The binder covered a largely helical surface of a bacterial rhodanese domain-containing protein, where exposed hydrophobic side chains lay among charged ones, along with a loop near the target's N-terminus. All structures and binding effects here were computed, so they are plausible estimates and not measurements.

Target sequence: MPYQINFNMSIECIDKDELLRRINEKSASDFVIVDTVAKYDGNKYKIKGAKTVPYPEVVDRRSELAEFDEIIIYCKHKDCIASKKAALGLKLLNIPNVKVYEGGIDEWTALNLPLENE

Starting 65-residue minibinder: SAKEVENFARAFLRNGSQDRASLEKVIRESGYDKDPKLAEEILKAGEKNDRAVLYVIYKAKLSSQ

Predicted complex (target, then binder):
């Protein structure tokens, strides 16, 4: 077979505007935002509506994420690789529709976008 | 096997993959050290980048079905 059906190991990334649009939608049951850094880096805030899943726990807790149509993972800032490694790990384990918000909590807070307490 | 892929994913997230020693630890924790040809393929892919490593694991997963 000359094709590779699940070859695309690239990670789809979304920007702050796309993430904000999802947060502002009426139906919150279609997606989950995953904060991988709050516990790890001592952050007191997370993106509004985010579920805290520390980076080392993502694989073990994947069943909590798989119930959603879309999984959006973020970490501290755009140079942090943790969210992309977590997304790749989930993709390797057949969890579909995993995306990364590259700007992370640092960009979100710098722009005064919606937050909530841990 | 499915167990080895799961163990690899866990080890990959928990360990570094930027140098050979870290990747050798991931290979051992996953159980892929039992397949020397695959282990060598993983290590060679690691000289390029993490995506190359994951592609090797993905292909190994498909062939073990």
């Amino acid at each position: 077979m000359p094709y590779q059906i699940n070859f695309n190991m690239s990670i789809e990334c979304i920007d702050k505007d796309e993430l904000l649009r999802r947060i502002n939608e009426k139906s919150a049951s279609d997606f989950v935002i995953v904060d991988t850094v709050a516990k790890y880096d001592g952050n007191k805030y997370k993106i509004k509506g985010a579920k805290t899943v520390p980076y080392p726990e993502v694989v073990d807790r994947r069943s909590e994420l798989a119930e959603f149509d879309e999984i959006i993972i973020y970490c501290k800032h755009k140079d942090c690789i943790a969210s992309k490694k977590a997304a790749l790990g989930l993709k390797l384990l057949n969890i579909p529709n995993v995306k990364v918000y590259e700007g992370g909590i640092d960009e979100w807070t710098a722009l005064n976008l919606p937050l909530e307490n841990e | 096997s499915a167990k080895e892929v799961e163990n690899f994913a866990r080890a990959f997230l928990r360990n570094g993959s930027q140098d050979r020693a870290s990747l050798e630890k991931v290979i051992r924790e996953s159980g892929y050290d039992k397949d020397p040809k695959l282990a060598e393929e993983i290590l060679k892919a690691g000289e390029k980048n993490d995506r190359a490593v994951l592609y090797v694991i993905y292909k190994a997963k498909l062939s073990s079905q």

The binder's first helix lay against the target's helices, meeting Val59, Asp60, Arg62, Lys85, Leu92 and Leu93. Its fourth helix reached from target Phe7 and Met9 to Leu92 and Asn94. Each round made substitutions in the best design so far.

## Round 1: Arg10Lys and Lys61Tyr

Together, Arg10Lys and Lys61Tyr came out far behind the starting design in the prediction. Binder Arg10, in helix 1, had rested on target Val59 and formed a salt bridge with Asp60. Binder Lys61, in helix 4, had hydrogen-bonded to target Asn94 and the Leu92 backbone. The variant could not be placed reliably, and either substitution may have been responsible.

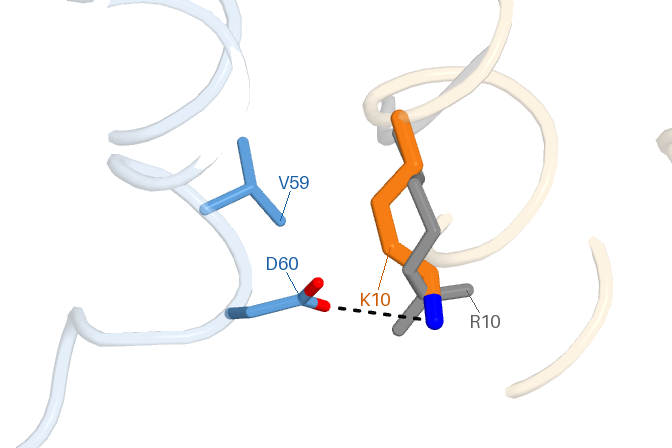
Arg10Lys beside target Val59 and Asp60, with the old side chain gray, the new one orange and target residues blue. These views use one predicted model apiece and draw its polar contacts as dashes; the description keeps to bonds found in a majority of the models.

## Round 2: Arg14His

With Arg14His, the binder was predicted to bind more weakly. Its Arg14, at the end of helix 1, had touched target Pro56 and paired with Asp60. Histidine is shorter and mostly uncharged, so it probably could not keep that salt bridge, although the variant's pose was uncertain.

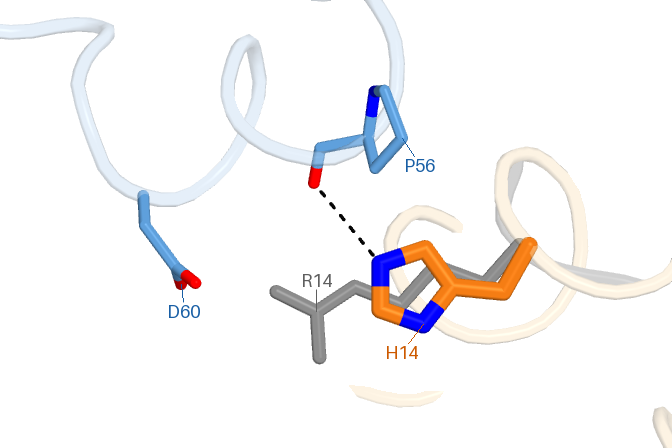
Arg14His with target Pro56 and Asp60.

## Round 3: Glu6Asp

Glu6Asp fell far behind in the prediction. Binder Glu6, in helix 1, had formed a salt bridge with target Arg62 while lying near the like-charged Asp60. No dependable pose emerged for the variant. Aspartate keeps the charge but is one methylene shorter, suggesting that reach mattered here.

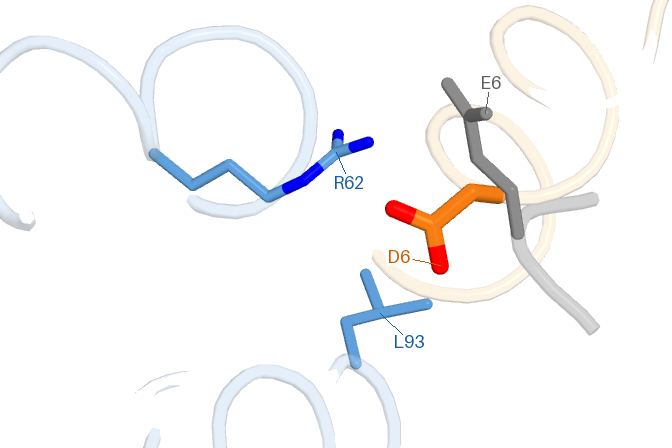
Glu6Asp, overlaid on the earlier pose, with target Arg62 and Leu93.

## Round 4: Arg10Leu

Much weaker binding was predicted for Arg10Leu, and the binder's position on the target was unresolved. Leucine could in principle replace arginine's nonpolar contact with target Val59, but not its salt bridge to Asp60. This single substitution showed that the starting design depended on Arg10, probably in part through that charge pair.

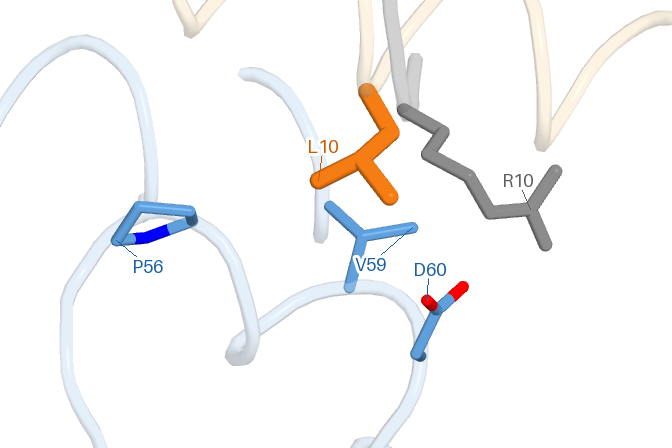
Arg10Leu with target Pro56, Val59 and Asp60.

## Round 5: Arg10His and Arg14Phe

Combining Arg10His with Arg14Phe left the design far behind in the prediction. Both binder arginines that had paired with target Asp60 gave way to rings with little or no charge. That plausibly left the aspartate without a partner, though the modelled complex was too uncertain to show it.

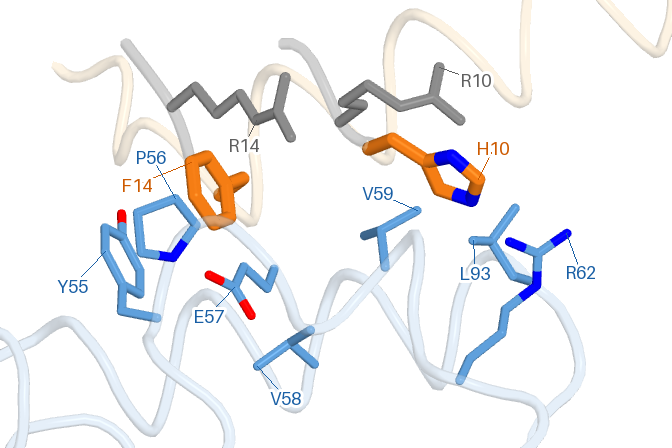
Arg10His and Arg14Phe, overlaid on the earlier pose, near target Tyr55, Pro56, Val59 and Arg62.

## Round 6: Glu6Asn

The Glu6Asn variant was predicted to bind far more weakly and yielded no trustworthy pose. Asparagine lacks both the charge and the length with which glutamate had met target Arg62. Since aspartate had also fared poorly, the shorter reach was a likely common cause.

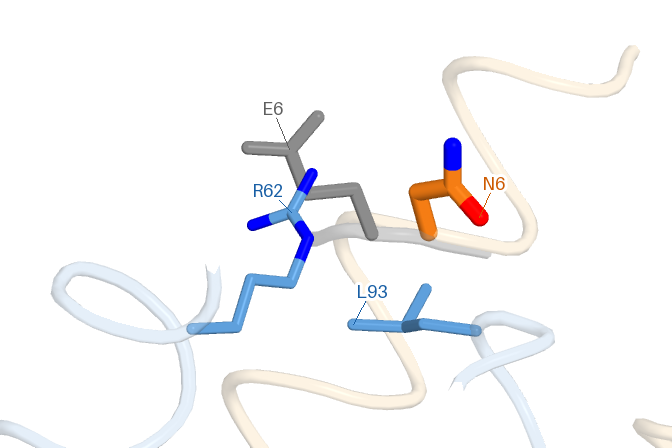
Glu6Asn, overlaid on the earlier pose, with target Arg62 and Leu93.

## Round 7: Leu13Val

Leu13Val came out far ahead in the prediction and was carried forward. At this helix 1 position, leucine had contacted target Tyr55, Lys85 and Ala86, whereas valine sat against Val59 and Ala86. Binder Arg10, Phe12 and Gln18 gained packing against target Asp60, Leu88 and Ile81, respectively, although binder Phe8, Arg51 and Leu54 gave up contacts. The smaller side chain may have let the helix settle more comfortably.

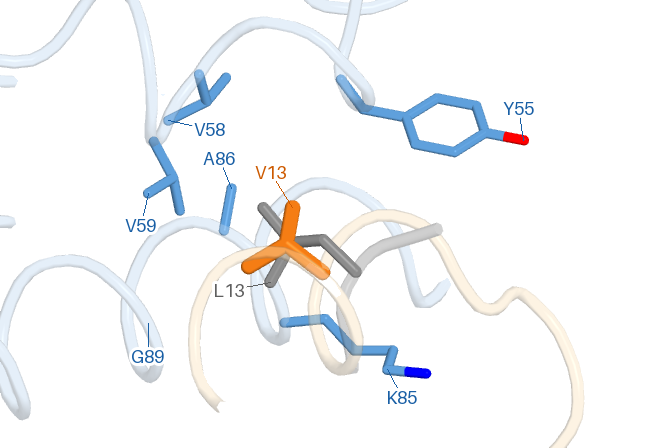
Leu13Val among target Tyr55, Val59, Lys85 and Ala86.

## Round 8: Tyr55Gln

Tyr55Gln left predicted binding about the same and was not retained. Binder Tyr55, in helix 4, had leaned on target Phe7, and glutamine did likewise. An aromatic ring was apparently unnecessary for this contact with the target's loop.

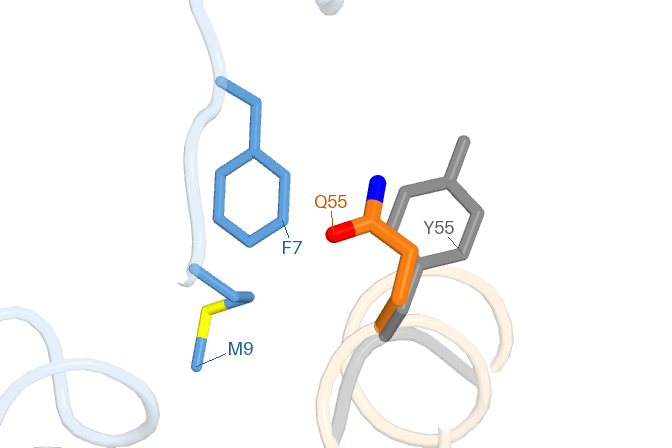
Binder Tyr55Gln with target Phe7 and Met9.

## Round 9: Ala9Leu and Tyr55Lys

The prediction put Ala9Leu with Tyr55Lys behind the best design so far. In helix 1, leucine kept alanine's contact with target Leu93 and added Leu92, while in helix 4 lysine only grazed target Phe7 and Met9. Binder Val5 and Phe12 lost contact with target Leu92 and Leu88, respectively, as helix 4 gained packing on both. Crowding at position 9 or poorer coverage of the loop could explain the result.

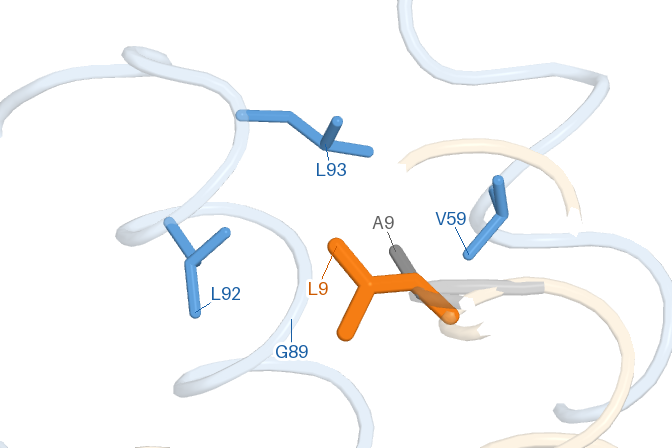
Ala9Leu with target Val59, Gly89, Leu92 and Leu93.

## Round 10: Gly16Leu

The Gly16Leu variant was predicted to bind more tightly and became the best design so far. Glycine, in the binder loop after helix 1, had scarcely reached target Ile81 and Lys85. Leucine lay against target Tyr55, Ile81 and Ala82, presumably burying a hydrophobic patch that a residue without a side chain could not cover.

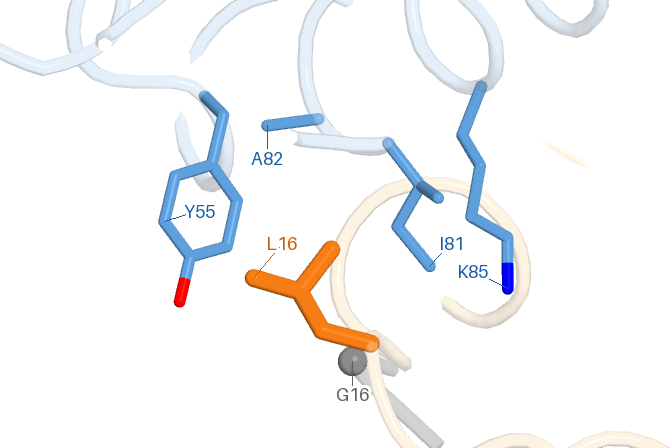
Gly16Leu with target Tyr55, Ile81, Ala82 and Lys85.

## Round 11: Leu54Met and Tyr55Gln

Leu54Met and Tyr55Gln together moved ahead in the prediction, and both were kept. In helix 4, the flexible methionine retained leucine's contacts with target Met9 and Leu92 and added Leu88. Binder Tyr55 had rested on target Tyr3 and Phe7; glutamine instead hydrogen-bonded to the backbone of Phe7 and Met9 and lay against Asn8 and Met9. Binder Asp50 also gained packing against target Lys85.

Tyr55Gln alone had been neutral in round 8, which pointed to methionine or to the combination, since glutamine had not formed those hydrogen bonds then.

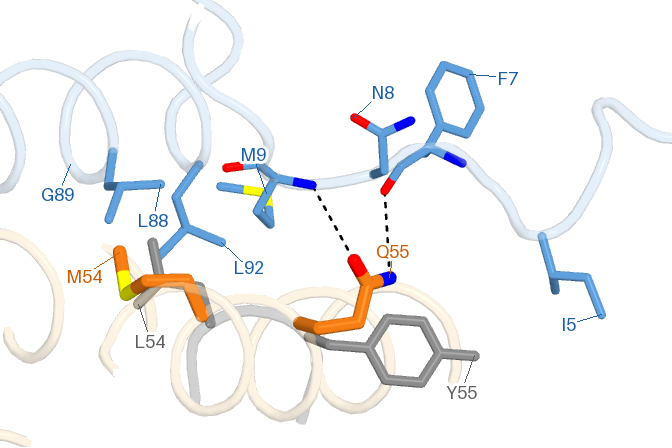
Leu54Met and Tyr55Gln near target Phe7, Asn8, Met9, Leu88 and Leu92.

## Round 12: Arg51Glu

Arg51Glu finished roughly level in the prediction and was not adopted. In helix 4, arginine had touched target Met9 and Ser10, whereas glutamate touched Met9 and Leu88. Binder Asp50 stopped packing against target Lys85. Neither side chain at position 51 formed a salt bridge with the target, which may explain why reversing the charge mattered little.

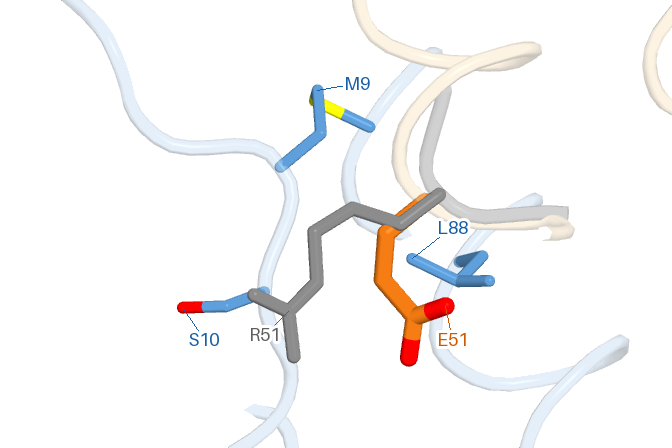
Arg51Glu with target Met9, Ser10 and Leu88.

## Round 13: Val13Phe

Predicted binding was far weaker with Val13Phe. Valine had fitted against target Val59 and Ala86; phenylalanine contacted Val59, Lys85, Leu88 and Gly89 and made a backbone hydrogen bond to target Tyr55. However, binder Arg10 lost target Val59, binder Phe12 lost Leu88, and binder Gln55 lost its hydrogen bond to Phe7. As with leucine earlier, bulk here seemed to compromise neighbouring contacts.

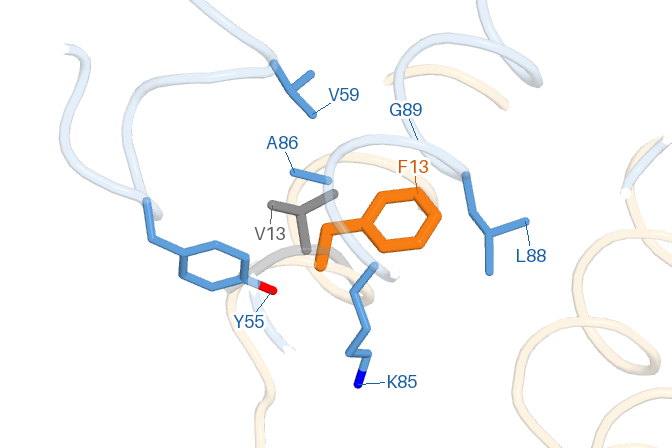
Val13Phe among target Tyr55, Val59, Lys85, Ala86, Leu88 and Gly89.

## Round 14: Phe12Glu and Met54Leu

Phe12Glu paired with Met54Leu came out far behind in the prediction, with no reliable placement. Binder Phe12, in helix 1, had lain against target Lys85 and Leu88, and binder Met54 against Met9, Leu88 and Leu92. Leucine had been tolerated at position 54 before, so exchanging the ring for a charge was the likelier cause, although it was not tested alone.

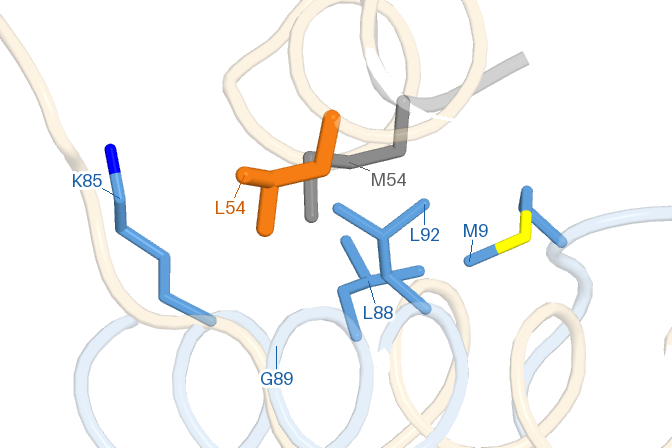
Met54Leu, overlaid on the earlier pose, near target Met9, Leu88 and Leu92.

## Round 15: Ala9Phe

After Ala9Phe, the design was predicted to bind much more weakly. Alanine had contacted only target Leu93, while phenylalanine also reached Val59, Ala86, Gly89 and Leu90. Binder Phe12 lost target Leu88 and binder Val13 lost Val59, suggesting that the ring gained its contacts by displacing well-seated neighbours.

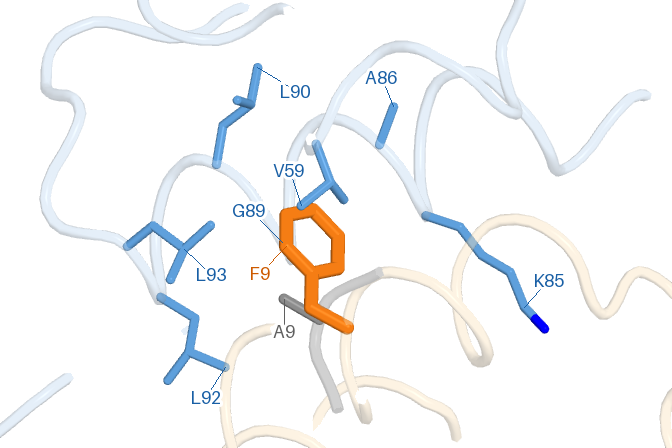
Ala9Phe among target Val59, Ala86, Gly89, Leu90 and Leu93.

## Round 16: Leu16Phe

Leu16Phe came out behind the best design so far in the prediction. The ring kept leucine's contacts with target Tyr55, Ile81 and Ala82 and extended to Lys85. That lysine lost its hydrogen bond to the binder's Phe12 backbone and its packing with binder Asp50, so the larger side chain may have disturbed its position.

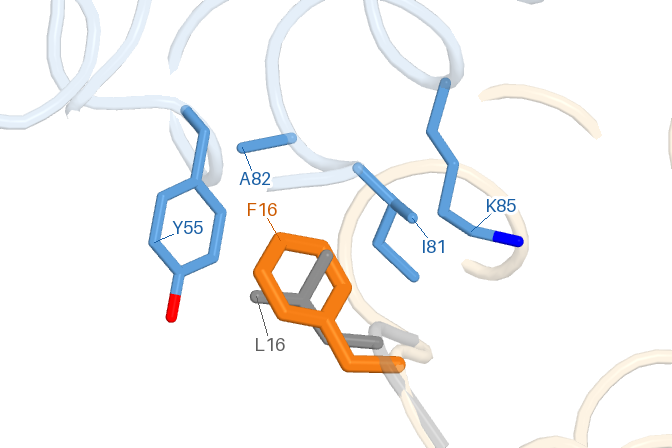
Leu16Phe with target Tyr55, Ile81, Ala82 and Lys85.

## Round 17: Phe12Ile

A large loss of binding was predicted for Phe12Ile. Isoleucine still touched target Leu88 but lost phenylalanine's packing and backbone hydrogen bond with Lys85. The binder shifted, breaking its Asp50 salt bridge to target Lys85 and bringing its Arg10 near the like-charged target Arg62. Hydrophobicity alone appeared insufficient; a flat ring may better support the lysine's long side chain.

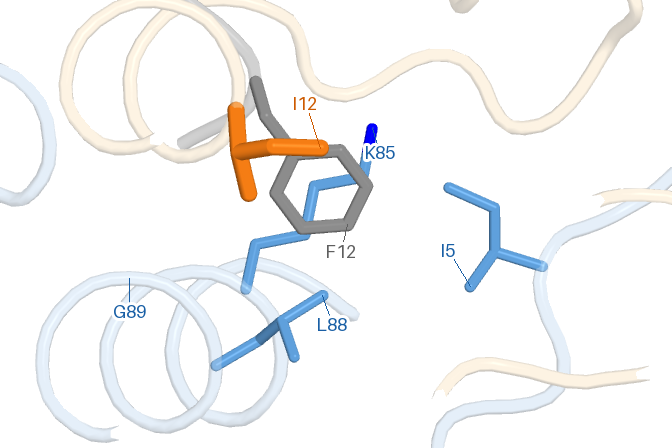
Phe12Ile with target Ile5, Lys85, Leu88 and Gly89.

## Round 18: Val5Met and Arg10Asp

The variant carrying Val5Met and Arg10Asp was predicted to bind more weakly. In helix 1, methionine kept valine's contact with target Leu92 and added Leu93. Aspartate still touched target Val59 but replaced the salt bridge to Asp60 with a like-charge pairing, and binder Asp50 lost its bridge to target Lys85. The charge reversal was a plausible cause, consistent with round 4, but the two substitutions were not separated.

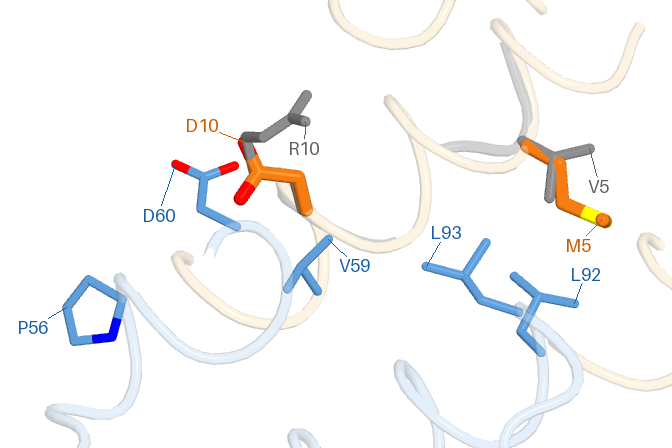
Arg10Asp and Val5Met near target Val59, Asp60, Leu92 and Leu93.

## The final design and the target's preferences

The best design overall came from round 11. It carried Leu13Val, Gly16Leu, Leu54Met and Tyr55Gln, had a confidently modelled interface and came out far ahead of the start in the prediction.

Final sequence: SAKEVENFARAFVRNLSQDRASLEKVIRESGYDKDPKLAEEILKAGEKNDRAVMQVIYKAKLSSQ

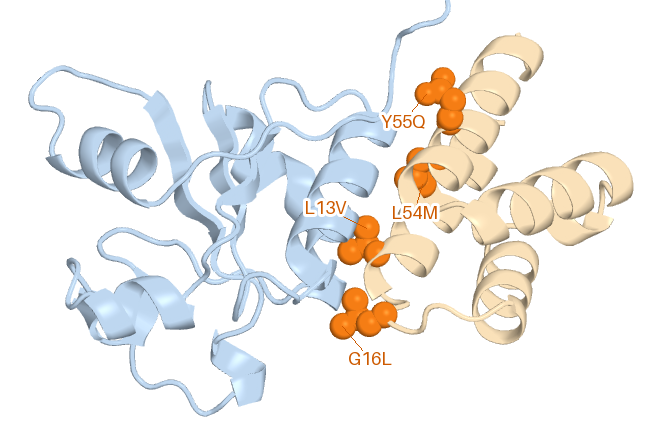
The final complex, with the target pale blue, the binder pale orange and side chains that differ from the start as orange spheres.

The predictions favored long, charged side chains on the binder's first helix: glutamate at position 6 for target Arg62, and arginines at 10 and 14 for target Asp60. Between them, they favored a close hydrophobic fit, with alanine at 9, phenylalanine at 12 and compact valine at 13. In the following loop, leucine at 16 suited the patch formed by target Tyr55, Ile81 and Ala82.

On helix 4, they favored methionine at 54, against target Met9, Leu88 and Leu92, together with glutamine at 55 to hydrogen-bond to the target's loop backbone. Binder position 51 tolerated either charge.

They disfavored shortening or neutralizing the helix 1 salt-bridge partners, removing the ring at 12, and placing phenylalanine at 9, 13 or 16. Those bulky side chains touched more of the target, but at the expense of contacts around target Val59, Lys85 or Leu88.